# Side-chain changes in a nanobody directed at a cyclophilin-like domain

The target is a cyclophilin-like domain-containing protein from Sphingobacterium.

Target sequence: MKLKITKGDKVITAILYENPTTKDFIAQLPLNVDMEDFAGKEKIFYPPKKLSTTERKAVSDPKIGDINVYAPWGNIAIFYGSYSGSRDLIRIGKITEGMDVINVTGTVKNVYFELLEQ

Starting binder, a nanobody of 122 residues: QVQLQESGGGLVQAGGSLRLSCAVSGSLSNLLAVGWYRQAPGKQREFVASIADDGYTDYRDSVKGRFTISRDNAKNTVYLQMNSLKPEDTAVYYCNAFVLDRRGGPRLYRYWGQGTQVTVSS

A model of the two together, with the target as the first chain:
């Protein structure tokens, strides 16, 4: 499954994995959100409805481009920096193109998420 | 709905220590994290450290082992203990609060303090 993320005229593409958490996210698409910066390494937002976190596990060293759910808070996190150590995450996807659009300081406003037909 | 008051900045010699304080007031029930950012002249504001509501701490790599963030829940105050200071640590340090408001759907808010100057002389 493929995800298209649009900020203005700029486009990001990602792949989505198959699991219950990702299914809950897809069911809420399309979305328009503001993404907040967290720790200089992540852009985060909350979907309107909560996501299943039953498949949470310790994920070592999330990588740049990873799309995860942080189970304790229930947010989507898109990683644009590397993080050493273990996080309580659920992997839902990864960015394949356009990473530079979110690798910026601060809030990224008016970001549109939609499922691409495969 | 969250107010932040910073203190503890100043001038210190290289190798010295300072402790910054951020007193947090207002609507605290939705507070996800409190942290510190810094900005040197001509540079972008950069993350330094944060402490989350569940106690999880995070640090910029260049300050790990030298800086420690902590929280006193009784005083609603977050501290940044800065040891082994270097001239490159010179900046205005800003306290930052991260709040989730779920009324009318989830929304994240970020609040900033006014900043406190830290100057490290060689």
């Amino acid at each position: 499954m493929k995800l298209k993320i649009t900020k203005g005229d700029k486009v990001i593409t990602a792949i989505l994995y198959e699991n219950p958490t990702t299914k809950d996210f897809i069911a809420q698409l399309p979305l328009n959100v503001d993404m907040e910066d967290f720790a200089g390494k992540e852009k985060i937002f909350y979907p309107p409805k909560k996501l299943s976190t039953t498949e949470r596990k310790a994920v070592s060293d999330p990588k740049i481009g990873d799309i995860n759910v942080y189970a304790p808070w229930g947010n989507i996190a898109i990683f644009y920096g590397s993080y050493s150590g273990s996080r309580d995450l659920i992997r839902i996807g990864k960015i394949t193109e356009g990473m530079d659009v979110i690798n910026v300081t601060g809030t990224v406003k008016n970001v549109y998420f939609e499922l691409l037909e495969q | 709905q969250v107010q932040l008051q910073e203190s503890g900045g100043g001038l210190v010699q290289a190798g010295g220590s300072l402790r910054l304080s951020c007193a947090v007031s207002g609507s605290l029930s939705n507070l996800l994290a409190v942290g510190w950012y810094r900005q040197a002249p001509g540079k972008q504001r950069e993350f330094v450290a944060s402490i989350a509501d569940d106690g999880y701490t995070d640090y910029r790599d260049s300050v790990k082992g030298r800086f420690t963030i902590s929280r006193d829940n009784a005083k609603n105050t977050v501290y940044l203990q800065m040891n082994s200071l270097k001239p490159e640590d010179t900046a205005v340090y800003y306290c930052n609060a991260f709040v989730l408001d779920r009324r009318g759907g989830p929304r994240l808010y970020r609040y900033w303090g006014q900043g406190t100057q830290v100057t490290v002389s060689s």

The site spans strands and loops of the target. It includes acidic Glu36 and Asp37, basic Lys41 and Arg87, and nonpolar surface from Phe38, Ile44, Tyr46, Pro48 and Trp73. Numbering is sequential along each chain, and residues belong to the binder unless attributed to the target.

All structures and binding outcomes here are computed, and none is measured. Each variant is built on and compared with the best design so far, called the parent.

## Phe98Leu

Phe98, in the binding loop CDR3, lies against target Glu36, Phe38 and Ile44. With leucine in its place, the variant is predicted to outperform the parent by a wide margin, and the change is kept.

Leu98 touches only target Phe38, but Tyr37 gains a hydrogen bond to target Asp37, Asp61 a salt bridge to target Lys41, and Arg110 packing against target Glu36. The smaller side chain may let the surrounding surfaces settle together.

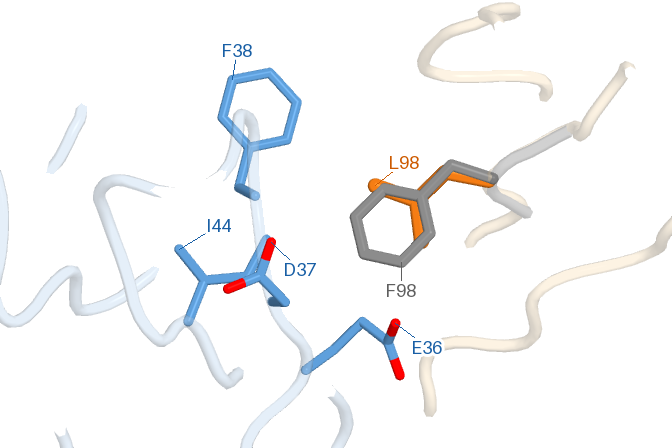
Phe98Leu, with the old side chain gray, the new one orange, and target Glu36, Asp37, Phe38 and Ile44 blue. These views use one predicted model apiece and draw its polar contacts as dashes; a bond that most other predictions lack is treated as absent in the text.

## Tyr59Val

Valine replaces Tyr59 of CDR2, which only grazes target Lys41. Predicted binding shows essentially no change, and the parent stays.

Val59 has no lasting target contact, and Asp54 loses a hydrogen bond to target Tyr70. The ring at 59 appears to contribute little.

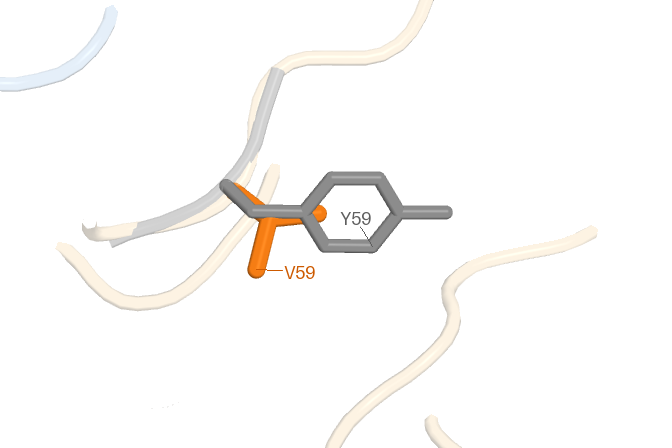
Tyr59Val, with no target residue close enough to draw.

## Leu100Trp and Leu108Val

Two CDR3 leucines become tryptophan and valine. Both rest on target Tyr46, and Leu108 also meets target Glu36 and Ile44. The pair greatly destabilizes the modelled complex.

The variant cannot be placed reliably on the target, so its contacts are unknown. Crowding at 100 or a gap at 108 could be responsible.

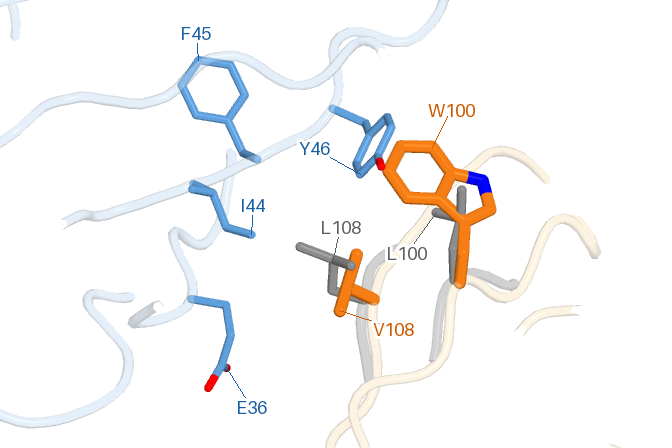
Leu100Trp and Leu108Val laid onto the parent's pose, beside target Glu36, Ile44, Phe45 and Tyr46.

## Leu98Tyr and Arg110Gln

Tyrosine replaces Leu98, which contacts target Phe38. Glutamine replaces Arg110 of CDR3, which lies along target Glu36, forms a salt bridge with it and hydrogen-bonds to the backbone of target Asp37. The binder is expected to hold the target far more loosely than the parent does.

Tyr98 now bonds to that backbone, and Gln110 makes a hydrogen bond to target Glu36. Tyr37 loses its bond, while target Lys41 pairs with Asp58 instead of Asp61. Renewed bulk at 98 and lost charge at 110 are both plausible causes.

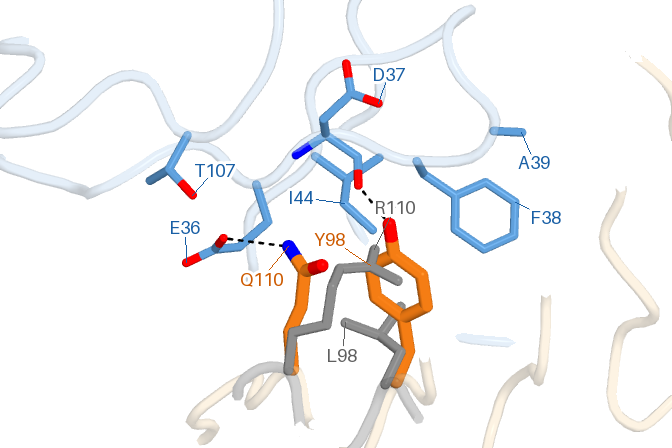
Leu98Tyr and Arg110Gln near target Glu36, Asp37, Phe38 and Ile44.

## Leu32Phe

Leu32 of CDR1, which leans on target Trp73, becomes phenylalanine. The variant is computed to underperform the parent severely.

No dependable bound arrangement emerges. The rigid ring may not fit where leucine does, although there are no contacts to confirm this.

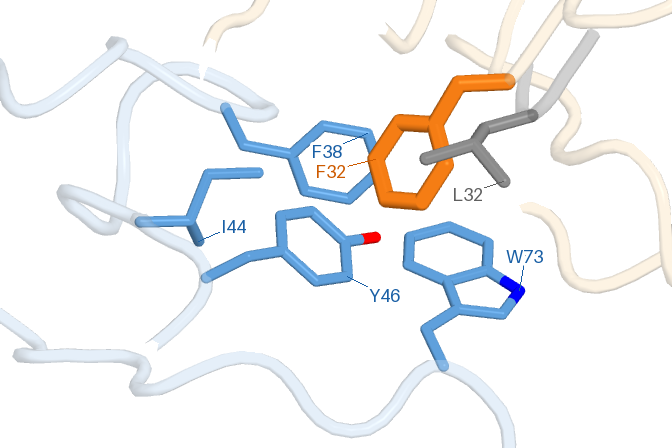
Leu32Phe among target Phe38, Ile44, Tyr46 and Trp73.

## Asp53Ile and Gly105Leu

Isoleucine replaces Asp53 of CDR2, which hydrogen-bonds to target Trp73, and leucine replaces Gly105 of CDR3, which has no stable contact. The prediction is an improvement, and both changes are carried forward.

Ile53 merely brushes target Trp73, while Leu105 reaches target Pro48. New nonpolar packing may outweigh the lost bond, but the contributions cannot be separated.

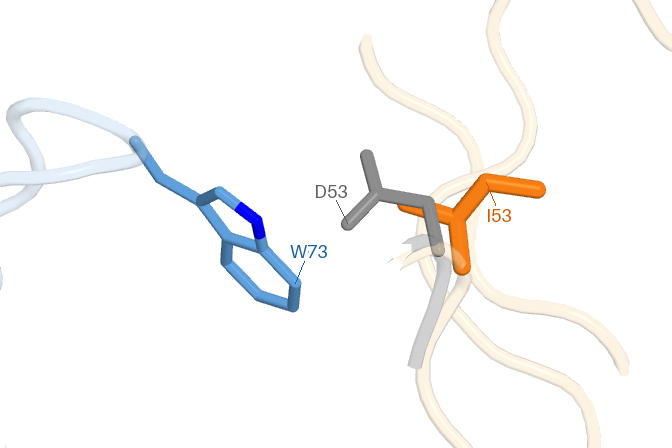
Asp53Ile beside target Trp73.

## Tyr59Glu

Tyr59, still at the fringe of target Lys41, becomes glutamate. The modelled complex is about as stable as before, and the parent is retained.

Glu59 forms no salt bridge with the lysine, although Leu32 gains contact with target Tyr46. An opposite charge probably offers little when the groups scarcely meet.

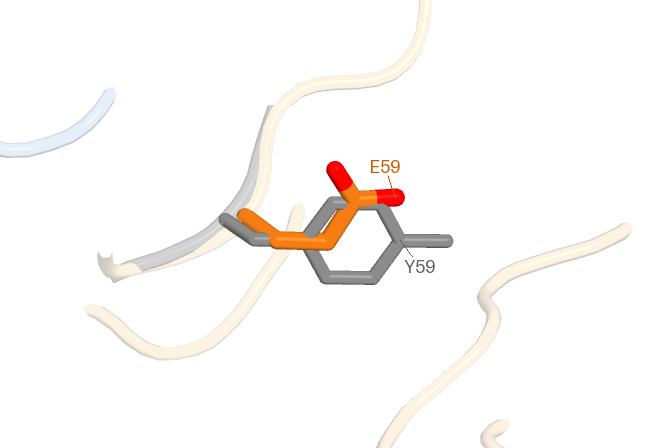
Tyr59Glu, with no target residue within drawing distance.

## Tyr56Leu and Leu100Tyr

Tyr56 of CDR2, in faint contact with target Tyr70 and Arg87, becomes leucine, and Leu100, on target Tyr46, becomes tyrosine. The predicted hold is much looser than the parent's.

Leu56 sits against target Arg87 and Tyr100 stays on target Tyr46, yet Leu105 leaves target Pro48 and Pro106 leaves target Tyr46. The larger residue at 100 may displace its loop neighbours, though a cost at 56 is also possible.

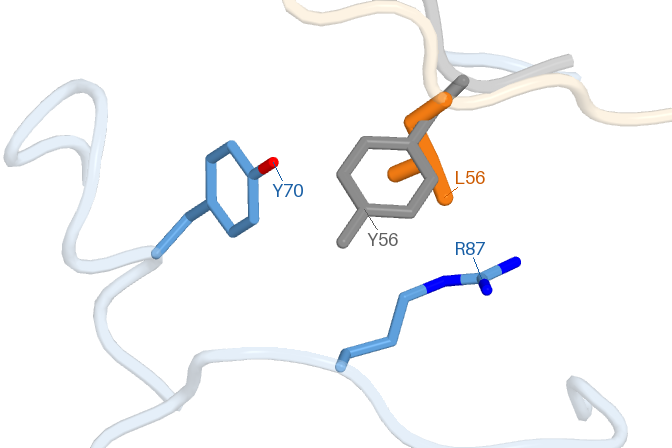
Tyr56Leu with target Tyr70 and Arg87.

## Leu32Lys and Arg110Gln

Lysine replaces Leu32 on target Trp73, and glutamine replaces Arg110 at target Glu36 and Asp37. In the prediction, this variant falls far short of the parent.

Lys32 retains the tryptophan contact. Gln110 keeps only the bond to the backbone of target Asp37, and framework Gln44 loses its hydrogen bond to target Thr105. The missing salt bridge and the cost of partly shielding a charged lysine from water may both contribute.

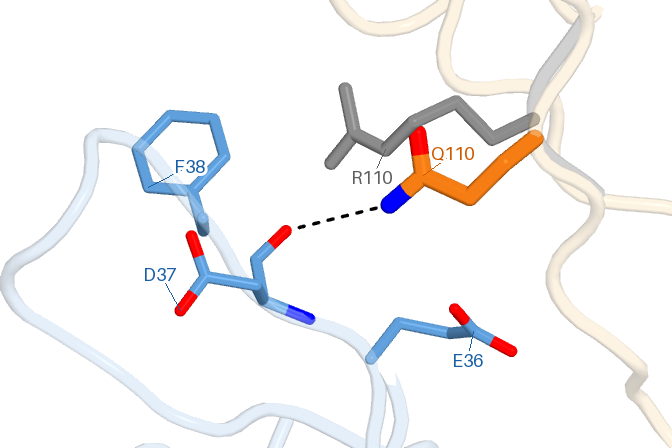
Arg110Gln with target Glu36, Asp37 and Phe38.

## Pro106Lys

Pro106 of CDR3, which rests against target Tyr46 and Pro48, becomes lysine. The computed result is a regression from the parent.

Lys106 keeps both contacts and Leu32 gains target Tyr46, but Leu105 loses target Pro48. Proline restricts the backbone, and so probably helps hold the adjacent leucine in position.

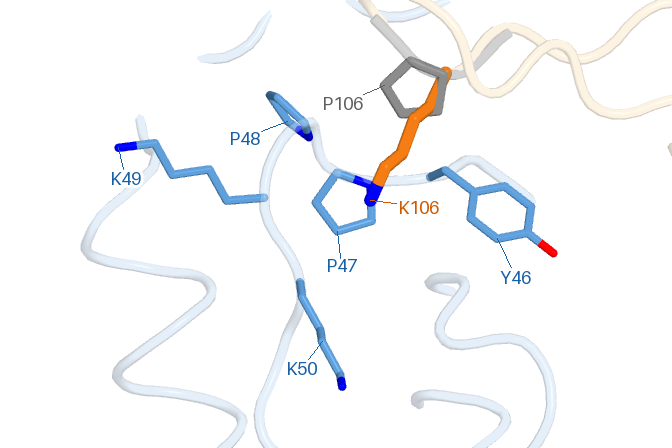
Pro106Lys along the target segment from Tyr46 to Lys50.

## Asp58Pro and Arg110His

Asp58 of CDR2, which touches target Ala39 and forms a salt bridge with target Arg87, becomes proline. Arg110, paired with target Glu36, becomes histidine. Together they are predicted to destabilize the complex.

Both new residues preserve the packing, and His110 still bonds to the backbone of target Asp37, but both salt bridges and the Tyr37 hydrogen bond disappear. New contacts from Tyr56 to target Phe38 and Tyr83 apparently do not compensate.

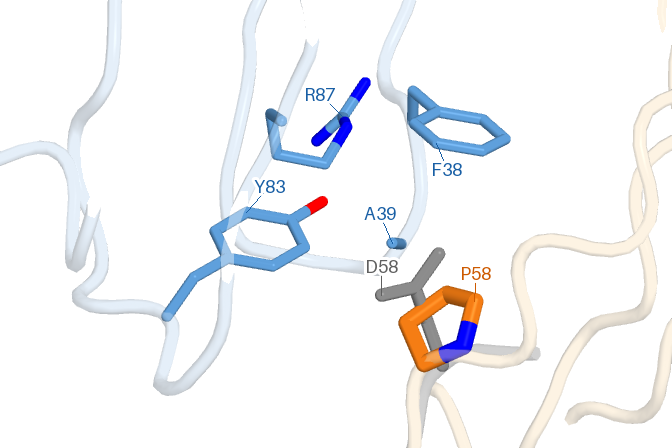
Asp58Pro among target Phe38, Ala39, Tyr83 and Arg87.

## Asn30Gly and Ala52Gly

Glycine replaces both Asn30 of CDR1, which has no persistent contact, and Ala52 of CDR2, which abuts target Trp73. The variant is expected to hold the target more tightly and becomes the parent.

Gly30 remains out of contact and Gly52 only skims the tryptophan. However, Ala33 now meets target Trp73, Leu32 target Tyr46, and Asp54 target Pro72, while Tyr37 loses its bond and Phe47 parts from target Gly40. Less bulk or greater backbone freedom may let the loops fit better, with neither change individually shown to be responsible.

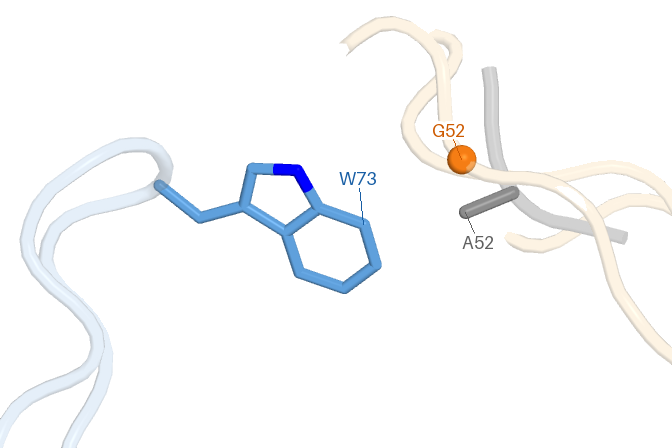
Ala52Gly next to target Trp73.

## Arg110Thr

Arg110, still engaged with target Glu36 and the backbone of target Asp37, becomes threonine. The variant is predicted to underperform the parent.

Thr110 hydrogen-bonds to target Glu36 without the salt bridge or backbone bond. Some packing appears elsewhere, but the contacts just gained by Leu32, Ala33 and Asp54 vanish. This isolated change suggests that arginine's charge and reach matter.

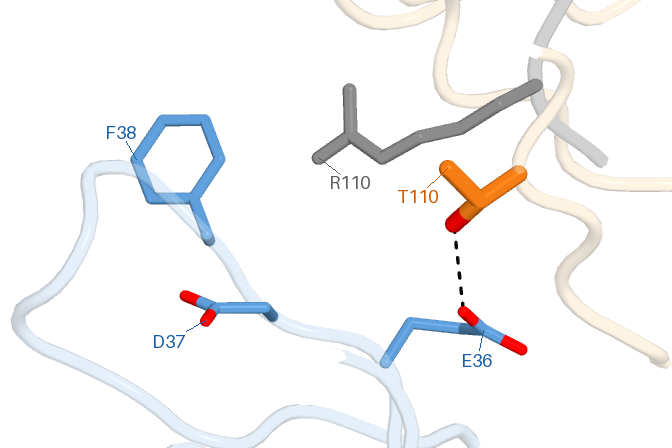
Arg110Thr facing target Glu36, Asp37 and Phe38.

## Ile53Asn and Arg103Ser

Ile53, at the edge of target Trp73, becomes asparagine, and Arg103 of CDR3, which has no regular partner, becomes serine. Computed binding is effectively unchanged, so the parent stays.

Asn53 restores a hydrogen bond to target Trp73, Ser103 stays unengaged, and Asp54 loses target Pro72. A hydrogen bond from position 53 seems to bring little net benefit.

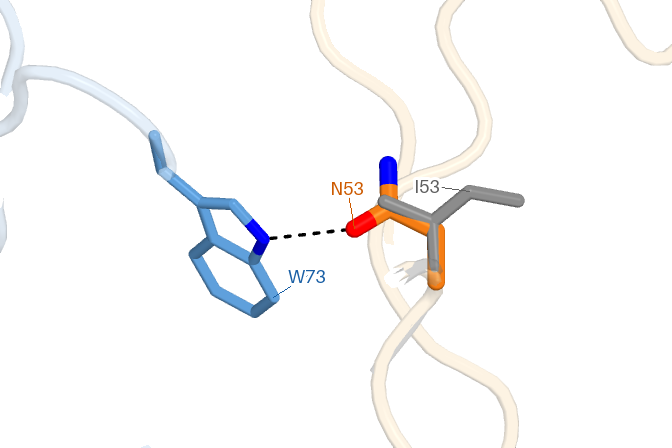
Ile53Asn beside target Trp73.

## Arg110Phe

Phenylalanine replaces Arg110 at its contacts with target Glu36 and Asp37. The change destabilizes the predicted complex.

Phe110 still lies against target Glu36 but makes neither polar interaction, and new contacts from Asp54 and Leu98 to target Trp73 do not rescue the variant. Packing alone appears insufficient at this acidic patch.

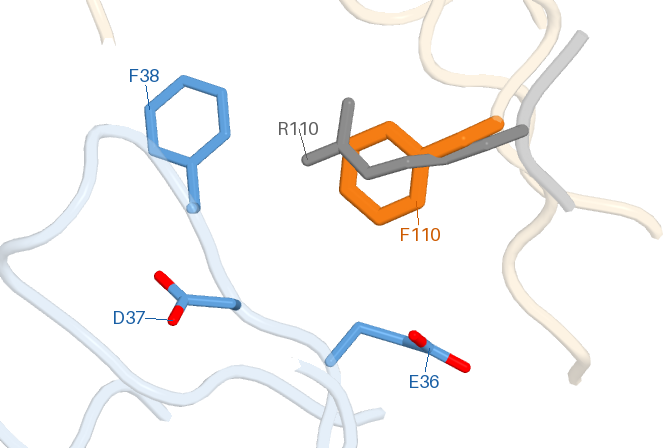
Arg110Phe with target Glu36, Asp37 and Phe38.

## Gly52Ala and Asp58Thr

Gly52, just touching target Trp73, reverts to alanine. Threonine replaces Asp58, which in this parent contacts target Ala39 and Tyr83 and hydrogen-bonds to the latter. The modelled hold is looser than the parent's.

Ala52 hardly engages the tryptophan, and Thr58 retains only packing against target Tyr83. Asp54 loses its bond to target Tyr70 and its contact with target Pro72. Either change could unsettle CDR2.

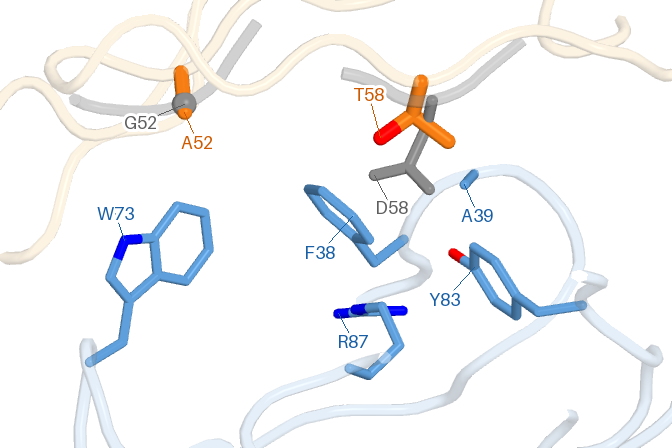
Gly52Ala and Asp58Thr with target Ala39, Trp73, Tyr83 and Arg87.

## Asp54Tyr and Tyr59Asp

Tyrosine replaces Asp54 of CDR2, which hydrogen-bonds to target Tyr70 and lies against it and target Pro72. Tyr59, marginal to target Lys41, becomes aspartate. Predicted performance is far below the parent's.

Tyr54 contacts target Pro72 and Trp73 but not target Tyr70, while Asp59 remains peripheral. Since position 59 tolerates valine and glutamate, position 54 is the likelier cause, although it is not tested alone.

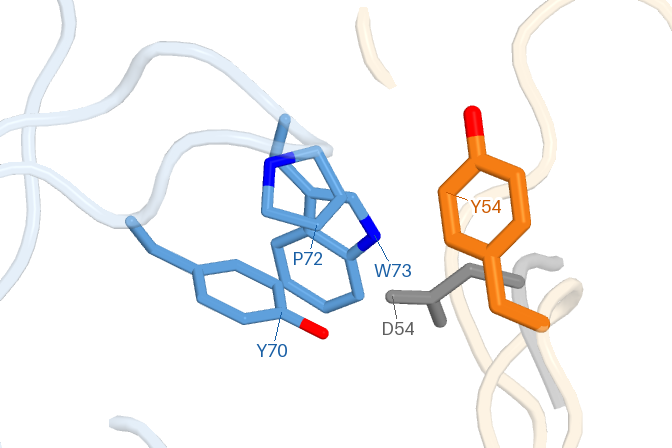
Asp54Tyr among target Tyr70, Pro72 and Trp73.

## Tyr109Glu and Arg110Gln

Tyr109 of CDR3, without a consistent contact, becomes glutamate, and Arg110, bound to target Glu36 and Asp37, becomes glutamine. The pair is a predicted regression.

Glu109 finds no partner, and Gln110 keeps just a hydrogen bond to target Glu36. Arg102 no longer sits near the like charge of target Lys50, but any relief is probably outweighed by the lost salt bridge or the added negative charge.

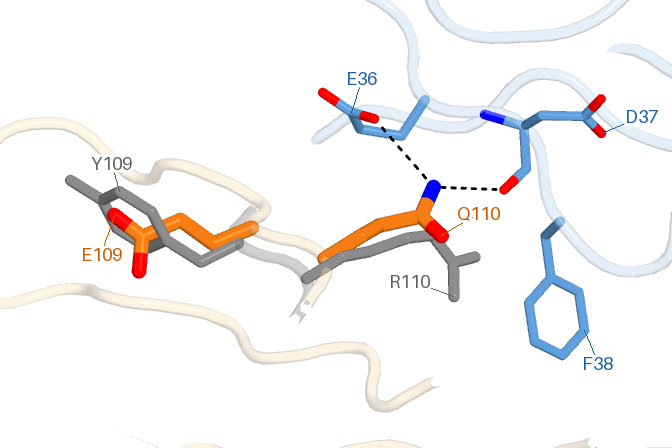
Tyr109Glu and Arg110Gln near target Glu36, Asp37 and Phe38.

## Leu98Tyr and Arg110Gln on the current parent

This pair is now applied to the parent carrying Gly30 and Gly52, where Leu98 still meets target Phe38 and Arg110 target Glu36 and Asp37. The binder is expected to hold on more loosely than the parent.

Tyr98 again bonds to the backbone of target Asp37, and Gln110 to target Glu36. Tyr37 gains a bond to the backbone of target Ala39, but Leu32 leaves target Tyr46. The new hydrogen bonds seemingly cannot replace the salt bridges lost at Asp61 and position 110.

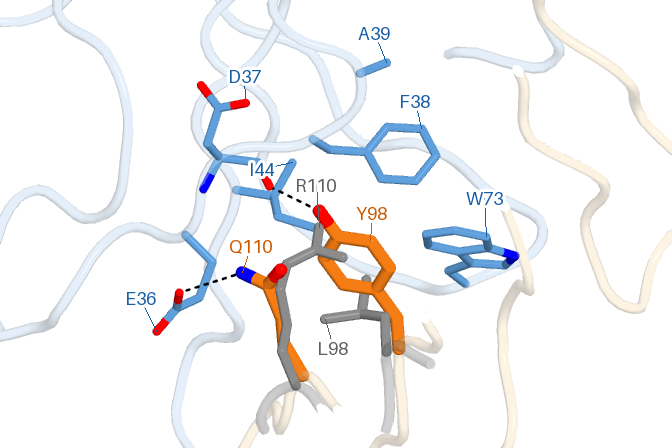
Leu98Tyr and Arg110Gln with target Glu36, Asp37, Phe38, Ala39 and Trp73.

## The resulting design

The best design carries Asn30Gly, Ala52Gly, Asp53Ile, Phe98Leu and Gly105Leu. It is predicted to bind far better than the starting nanobody, and its interface is modelled with confidence.

Final sequence: QVQLQESGGGLVQAGGSLRLSCAVSGSLSGLLAVGWYRQAPGKQREFVASIGIDGYTDYRDSVKGRFTISRDNAKNTVYLQMNSLKPEDTAVYYCNALVLDRRGLPRLYRYWGQGTQVTVSS

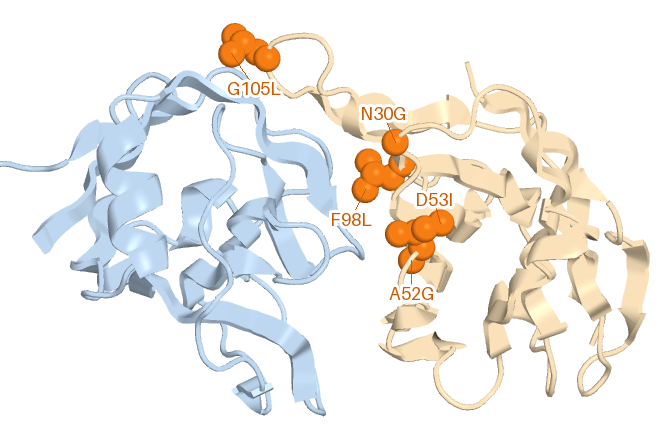
The whole final complex, with the target pale blue, the binder pale orange and the changed side chains as orange spheres.

## What the predictions favor

In CDR3, the predictions favor nonpolar side chains of moderate size: Leu98 on target Phe38, Leu100 and Leu108 on target Tyr46, and Leu105 with a rigid Pro106 on target Pro48. Leucine at 98 is the only gain traced to a single change. Position 110 favors arginine, whose long, positive side chain engages both target Glu36 and the backbone of target Asp37.

Around target Trp73, the preferred combination is Leu32 and Ala33, with glycines at 30 and 52 that are supported only as a pair. Polar contacts complete the interface: Asp54 with target Tyr70, Tyr56 with target Arg87, Asp58 with target Tyr83, and framework Asp61 with target Lys41. Position 59 tolerates change, as 53 and 103 appear to.

The predictions argue against phenylalanine at 32 or 98, lysine at 106 and the loss of Arg110. Aromatic residues at 54 and 100 and tyrosine at 98 also look unfavorable, although that evidence comes only from paired changes.